Mutating a nanobody against a Bacteroidota sigma factor

The target is an ECF-subfamily RNA polymerase sigma-70 factor from Bacteroidota: MNPNPADNHLVNMALRGDTQAFGVIIKNTEKLVAGIVCRMISDPEDRKDLAQDIYLKVYKQLPNFRHQSKLSTWIAQISYNSCMDHLRKKKLLLPGEVMPEGSETFIFSKDVTLILNTAIDQLSPVYKTLITLYHQEELSYEEIGQITGLPDGTVKNYLFRARKALREYLTFHYKKEDL

The starting nanobody, numbered sequentially rather than by an antibody scheme, is: QVQLVESGGGLVQAGGSLRLSCAASGRSIRNYEMGWFRQAPGKEREIVGAISKSGRRRYYADSVRGRVTISRDYAQNTVYLQMNSLKPEDTAVYYCAADDLFPDLEEVGEGEFQYWGQGTQVTVSS

A model of the two together, with the target as the first chain:
Amino acid sequence: MNPNPADNHLVNMALRGDTQAFGVIIKNTEKLVAGIVCRMISDPEDRKDLAQDIYLKVYKQLPNFRHQSKLSTWIAQISYNSCMDHLRKKKLLLPGEVMPEGSETFIFSKDVTLILNTAIDQLSPVYKTLITLYHQEELSYEEIGQITGLPDGTVKNYLFRARKALREYLTFHYKKEDL
Amino acid sequence: QVQLVESGGGLVQAGGSLRLSCAASGRSIRNYEMGWFRQAPGKEREIVGAISKSGRRRYYADSVRGRVTISRDYAQNTVYLQMNSLKPEDTAVYYCAADDLFPDLEEVGEGEFQYWGQGTQVTVSS
């Protein structure tokens, strides 16, 4: 990931119409954007449409980027907001902890990564996004607050609840040896 | 499950250096946030430091800040604790710990880690 001075250079080049500079902006941020979109949005066609819409918004709003954050954080904020707007329109947004419908014991895989991702997918979209941003993308609480609009205390509290729910889910569905 | 074995402990003179190793087996350390803890005689176990899955985030307790470094070697599936400028108060049993989901590295306590090694003794003489 580029340092903040490199962000300034790329943004300036892209604003001057350098299409290769905008391509680098996409390449540098596409993994983070995909991480947010894939965690928040379940339908694969909606994921593709939203990712395109997100980068169209980035392109149109780039002159308004005020350099008060990393470029990647700013783009992640656009991504999160676009996903939230989509979820609201579909009435799919219910913030909260993992609350699995019915209790079942499943042992489908010995792959720890698959087990963890399956558990994370049981969280509400906001909780699974926070887990992804903090534990997989390793962003700071401050950066996550900027992306989500949540206060730092709320980010910490939601992450605590999300982690607790995940541990309960994993303990109920899997043996410790499989983790 | 991940299994952890610490090594590299021993007797060292004050002001000296020591590198502890935590060899992991059964699982790749790529899947775990890792920590080092220590327990001195008559004291509660306390964190020394922690490192994220990628190594990009690291935490060190104030009592050791500036004197220790945690690193990861994915090829050897091993986590290291490099300790410099050792003091007699660093005498303790040192434990490696791992967790596949949960440590808040900014507020890490021992209750956040699920998997533990058996420990290695470090003794710092005057």

All structures and outcomes here are computed, not measured, and real binding may differ.

What happens when the nanobody takes R27Y in CDR1 and F102I in CDR3?

Result: It is predicted to bind far worse, with no reliable pose. The original Arg27 lies against target Val112 and hydrogen-bonds to the backbone of Glu177 and Asp178, while Phe102 rests on target Arg163 and Leu166. Either change could be responsible. The starting design remains the incumbent, the best so far.

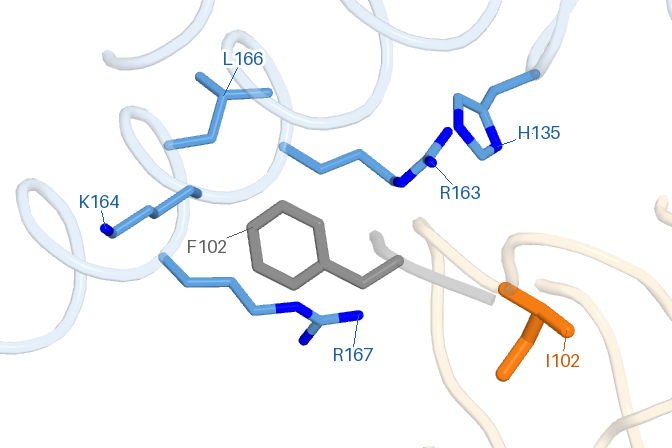
F102I near target Arg163 and Leu166, with the old side chain gray, the new one orange and target residues blue. Here and below, any dashes link polar atoms that lie close in one sampled model; some don't hold up in repeat predictions, and the text doesn't count them.

How does R27Y fare alongside K53Q and R56G in CDR2?

Result: Predicted binding is much worse, and the placement is uncertain. Binder Lys53 only grazes the target, but Arg56 bonds to the backbone of target Glu137. The step removes three positive charges, two of them beside acidic stretches of the target.

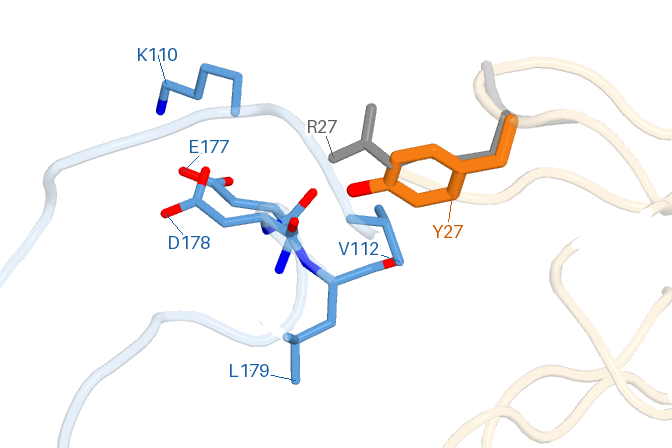
R27Y laid onto the earlier pose, near target Val112, Glu177 and Asp178.

What about R57F in CDR2 with E112W in CDR3?

Result: This pair is predicted to bind far worse and finds no dependable pose. Binder Glu112 hardly reaches target Arg167, whereas Arg57 both lies against and hydrogen-bonds to target Tyr134. A phenylalanine side chain cannot make such bonds.

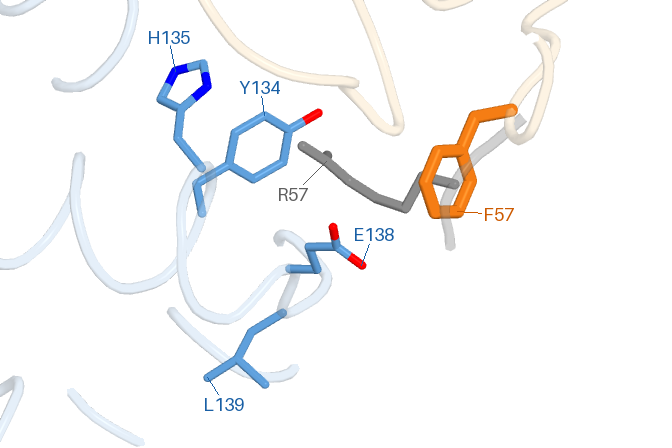
R57F near target Tyr134 and Glu138.

What follows from E33Y in CDR1 with D99T and F102Y in CDR3?

Result: The design is predicted to bind better and becomes the incumbent. In a shifted pose, Tyr102 nestles against target Leu116, Ile120, Ile131 and His135 and hydrogen-bonds to Gln136. A ring with a polar tip plausibly suits this mostly hydrophobic patch. Tyr33 bonds to target His135, which Glu33 only brushed, while Thr99 gives up a salt bridge to target Arg167. The three mutations cannot be credited separately.

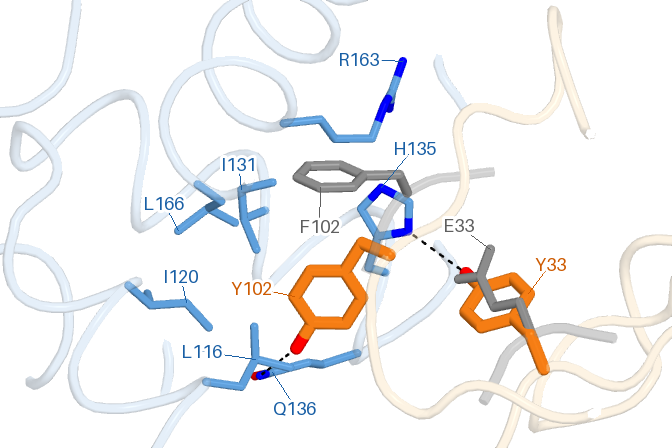
F102Y and E33Y near target Leu116, Ile120, Ile131, His135 and Gln136.

How does the incumbent respond to Y33M, R56K, R57Q and, in CDR3, Y115P?

Result: It is predicted to bind much worse, with no trustworthy pose. Binder Tyr33 loses the hydroxyl available to target His135. Arg57, which bonds to the backbone of target Tyr134, Glu138 and Leu139, becomes shorter and neutral. Binder Arg56 keeps its charge as lysine, and Tyr115 had little contact to lose.

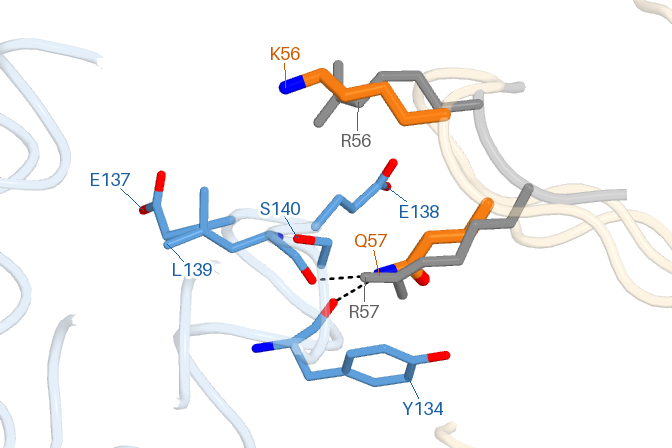
R57Q and R56K near target Tyr134, Glu137, Glu138 and Leu139.

What comes of Y33V and Y102N together with S54P and R56E in CDR2?

Result: Far worse binding is predicted, and the pose is unresolved. Both tyrosines facing target His135 disappear. Proline also lacks the hydroxyl and backbone NH that binder Ser54 can offer target Glu138.

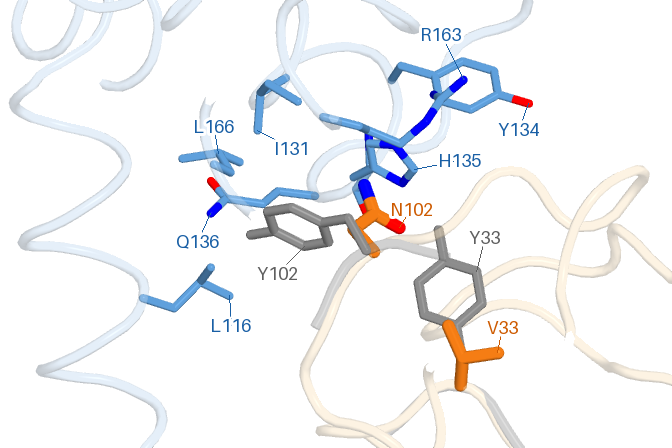
Y102N and Y33V laid onto the earlier pose, near target Ile131, His135 and Gln136.

And if the step is just Y33L and R56E?

Result: The variant is again predicted to bind far worse, without a credible pose. Leucine cannot hydrogen-bond to target His135, and binder Glu56 may be repelled by target Glu137 and Glu138.

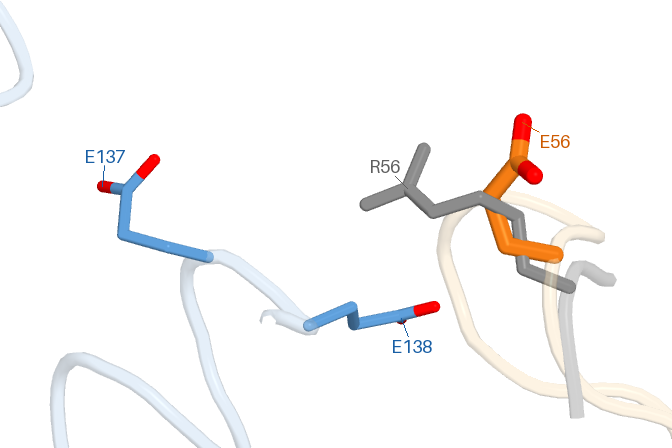
R56E near target Glu137 and Glu138.

Where does R57W lead when joined by E106Q and E112F in CDR3?

Result: Predicted binding is much worse, and no placement is convincing. Tryptophan is poorly equipped to copy the several backbone bonds of Arg57. Binder Glu112 also surrenders its salt bridge to target Arg167, while Glu106 had only glancing contacts.

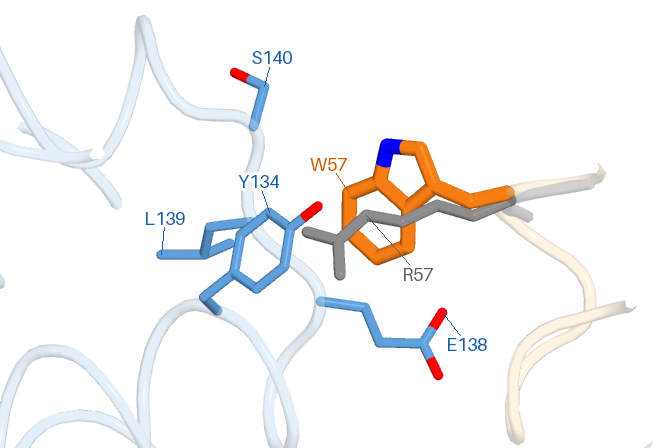
R57W laid onto the earlier pose, near target Tyr134, Glu138 and Leu139.

What does D100F in CDR3 do alone?

Result: It is predicted to bind better and is carried forward. Asp100 sat against target Val112, and Phe100 reaches Leu170 and Leu179 as well. A nonpolar ring probably suits these greasy neighbors better than a charge does. The pose shifts, and the gain comes despite CDR2 losing some bonds to target Glu137 and Glu138.

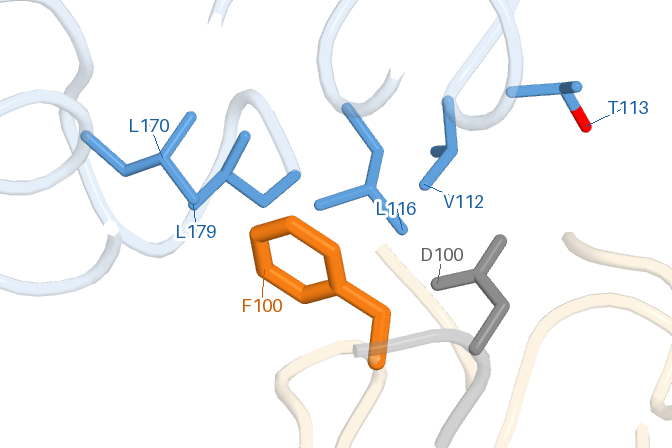
D100F near target Val112, Leu170 and Leu179.

How do R27L and Y32M in CDR1 fare with S54Y?

Result: The nanobody is predicted to bind worse. Leu27 drops the arginine's bonds to the backbone of target Lys110 and Asp178, and Met32 drops the tyrosine's bond to target Leu179. Tyr54 settles against target Glu138, but binder Arg56 loses its salt bridge there. Lost polar contacts may account for the decline.

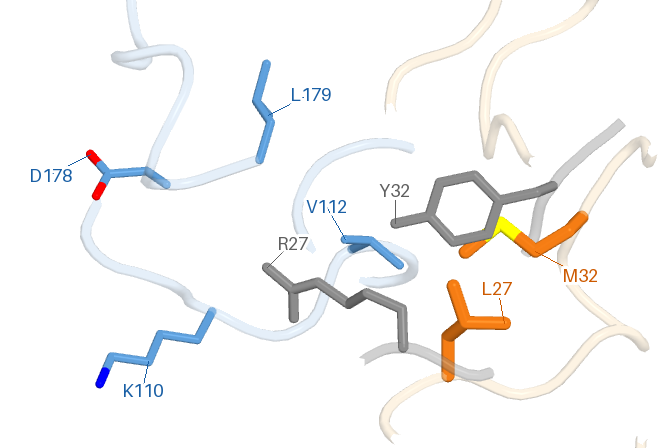
R27L and Y32M near target Lys110, Val112, Asp178 and Leu179.

What if R57W comes with P103Y and E112Q in CDR3?

Result: Binding is predicted to be far worse. Trp57 holds on to target Glu138 but lets go of Tyr134 and Leu139. Binder Gln112 forfeits the salt bridge to target Arg167, and Tyr103, like the proline, only skims the surface.

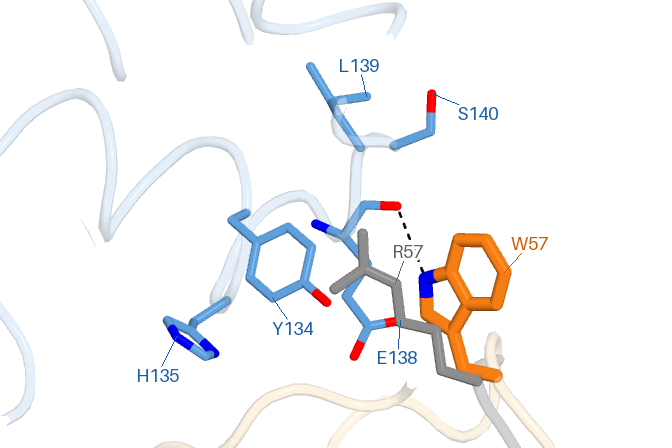
R57W near target Tyr134, Glu138 and Leu139.

What is the effect of combining S54Y, R57W, Y102E and E106W?

Result: This combination is predicted to bind much worse and has no reliable pose. Binder Glu102 puts a charge where tyrosine met target Leu116, Ile120, Ile131 and Leu166, which is likely costly. Arg57 and Ser54 are replaced too, as is Glu106, the salt-bridge partner of target Lys156.

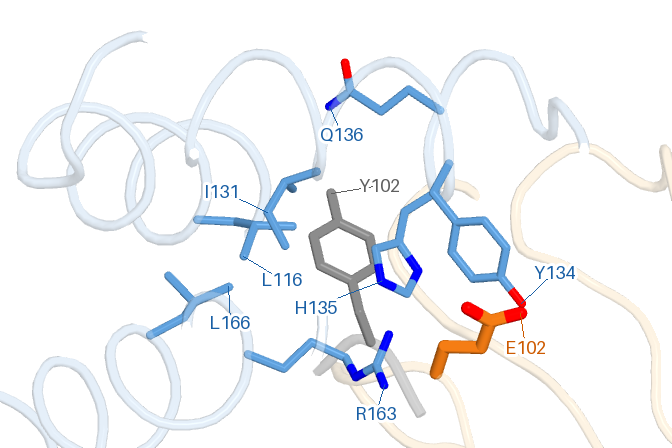
Y102E near target Leu116, Ile131, His135 and Leu166.

How does the CDR3 pair P103F and E106D compare?

Result: Better binding is predicted, making this the incumbent. The contacts do not explain why. Phe103 only brushes target His135 and Arg163, and Asp106 loses the glutamate's hold on target Tyr141 and Lys156, although binder Arg56 regains its bond to target Glu137.

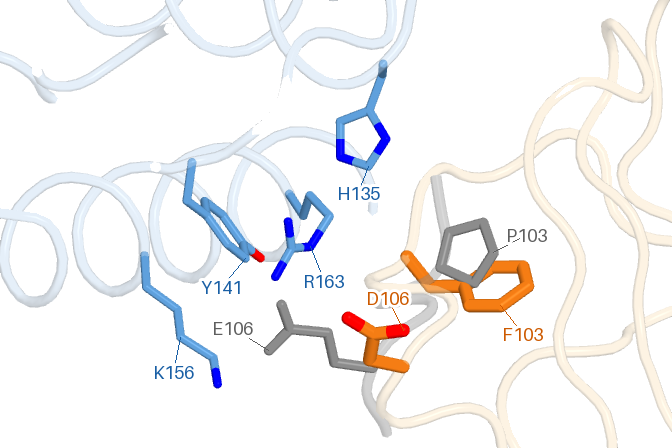
P103F and E106D near target His135, Tyr141, Lys156 and Arg163.

What happens with N31D in CDR1 plus L105F, G109S and E112D in CDR3?

Result: The design is predicted to bind better, and all four mutations are kept. Asp31 preserves a hydrogen bond to target Thr113 and adds contact with Val112, despite the like charge of target Asp111 nearby. Phe105 gains a bond to target Tyr134 through its own backbone. Binder Ser109 and Asp112 make no lasting contact, so the salt bridge to target Arg167 appears dispensable. No single mutation can take the credit.

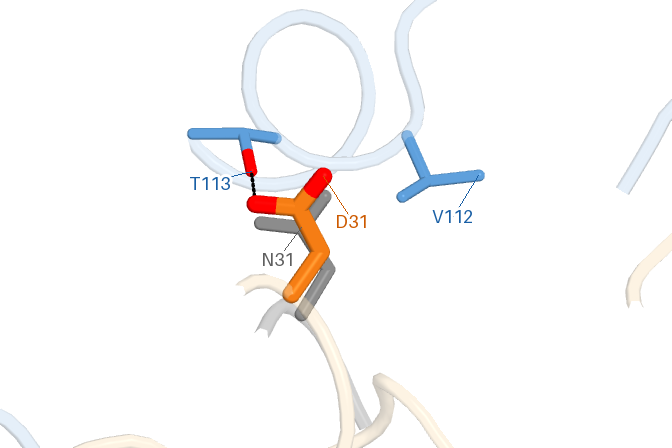
N31D near target Val112 and Thr113.

What do S52N in CDR2 and F103Y bring?

Result: The pair is predicted to bind worse. Asn52 bonds to target Glu138 as serine did, and Tyr103 remains peripheral. Elsewhere, bonds to target Tyr134, Gln136 and Arg167 give way to bonds to Asp178 and Leu179, leaving the cause unclear.

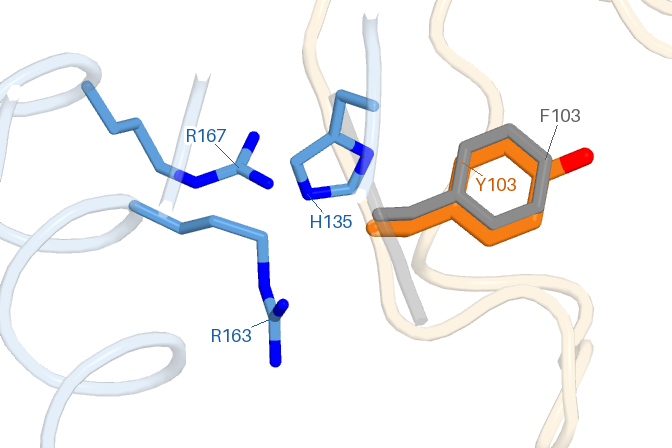
F103Y near target His135, Arg163 and Arg167.

What does R56M do by itself?

Result: It is predicted to bind about as well, and the incumbent stays. Met56 gives up the arginine's salt bridge to target Glu138 and its bond to the backbone of Gln136. Those contacts therefore seem optional here, which cautions against blaming earlier declines simply on the loss of Arg56.

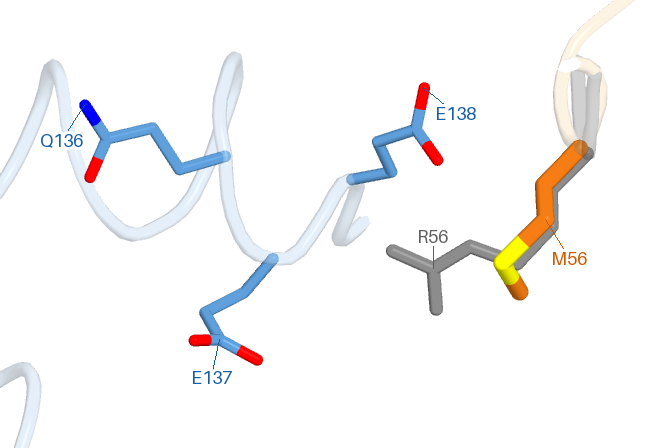
R56M near target Gln136, Glu137 and Glu138.

The best design overall has a confidently modelled interface and is predicted to bind far better than the start: QVQLVESGGGLVQAGGSLRLSCAASGRSIRDYYMGWFRQAPGKEREIVGAISKSGRRRYYADSVRGRVTISRDYAQNTVYLQMNSLKPEDTAVYYCAATFLYFDFDEVSEGDFQYWGQGTQVTVSS

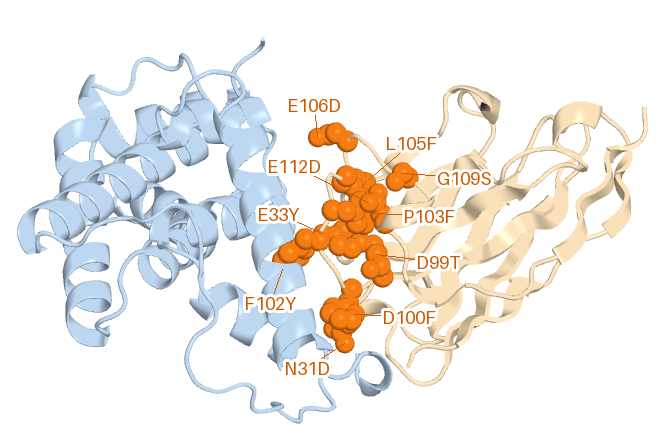
The final complex, with the target pale blue, the binder pale orange and side chains that differ from the start as orange spheres.

Against this target, the predictions favor aromatic side chains in CDR3. Binder Tyr102 covers the patch around target Leu116, Ile120, Ile131 and Leu166 while bonding to Gln136. Binder Phe100, the only gain traced to a single mutation, meets target Val112 and Leu179.

Around these rings, the predictions favor polar partners. Binder Arg57 grips the backbone of target Tyr134 and Leu139, and Ser52 and Ser54 bond to target Glu138. Binder Asp104 and Asp106 engage target Tyr134, Glu107 pairs with target Lys156, and Arg27 reaches the backbone of target Lys110.

They disfavor replacing binder Arg57 or Arg27, putting isoleucine, asparagine or glutamate at binder position 102, and placing an acid at 56. Swapping binder Tyr33 for an aliphatic residue also accompanies worse predicted binding, although its bond to target His135 is absent from the final interface. All of these changes come with other mutations, so each warning is an inference.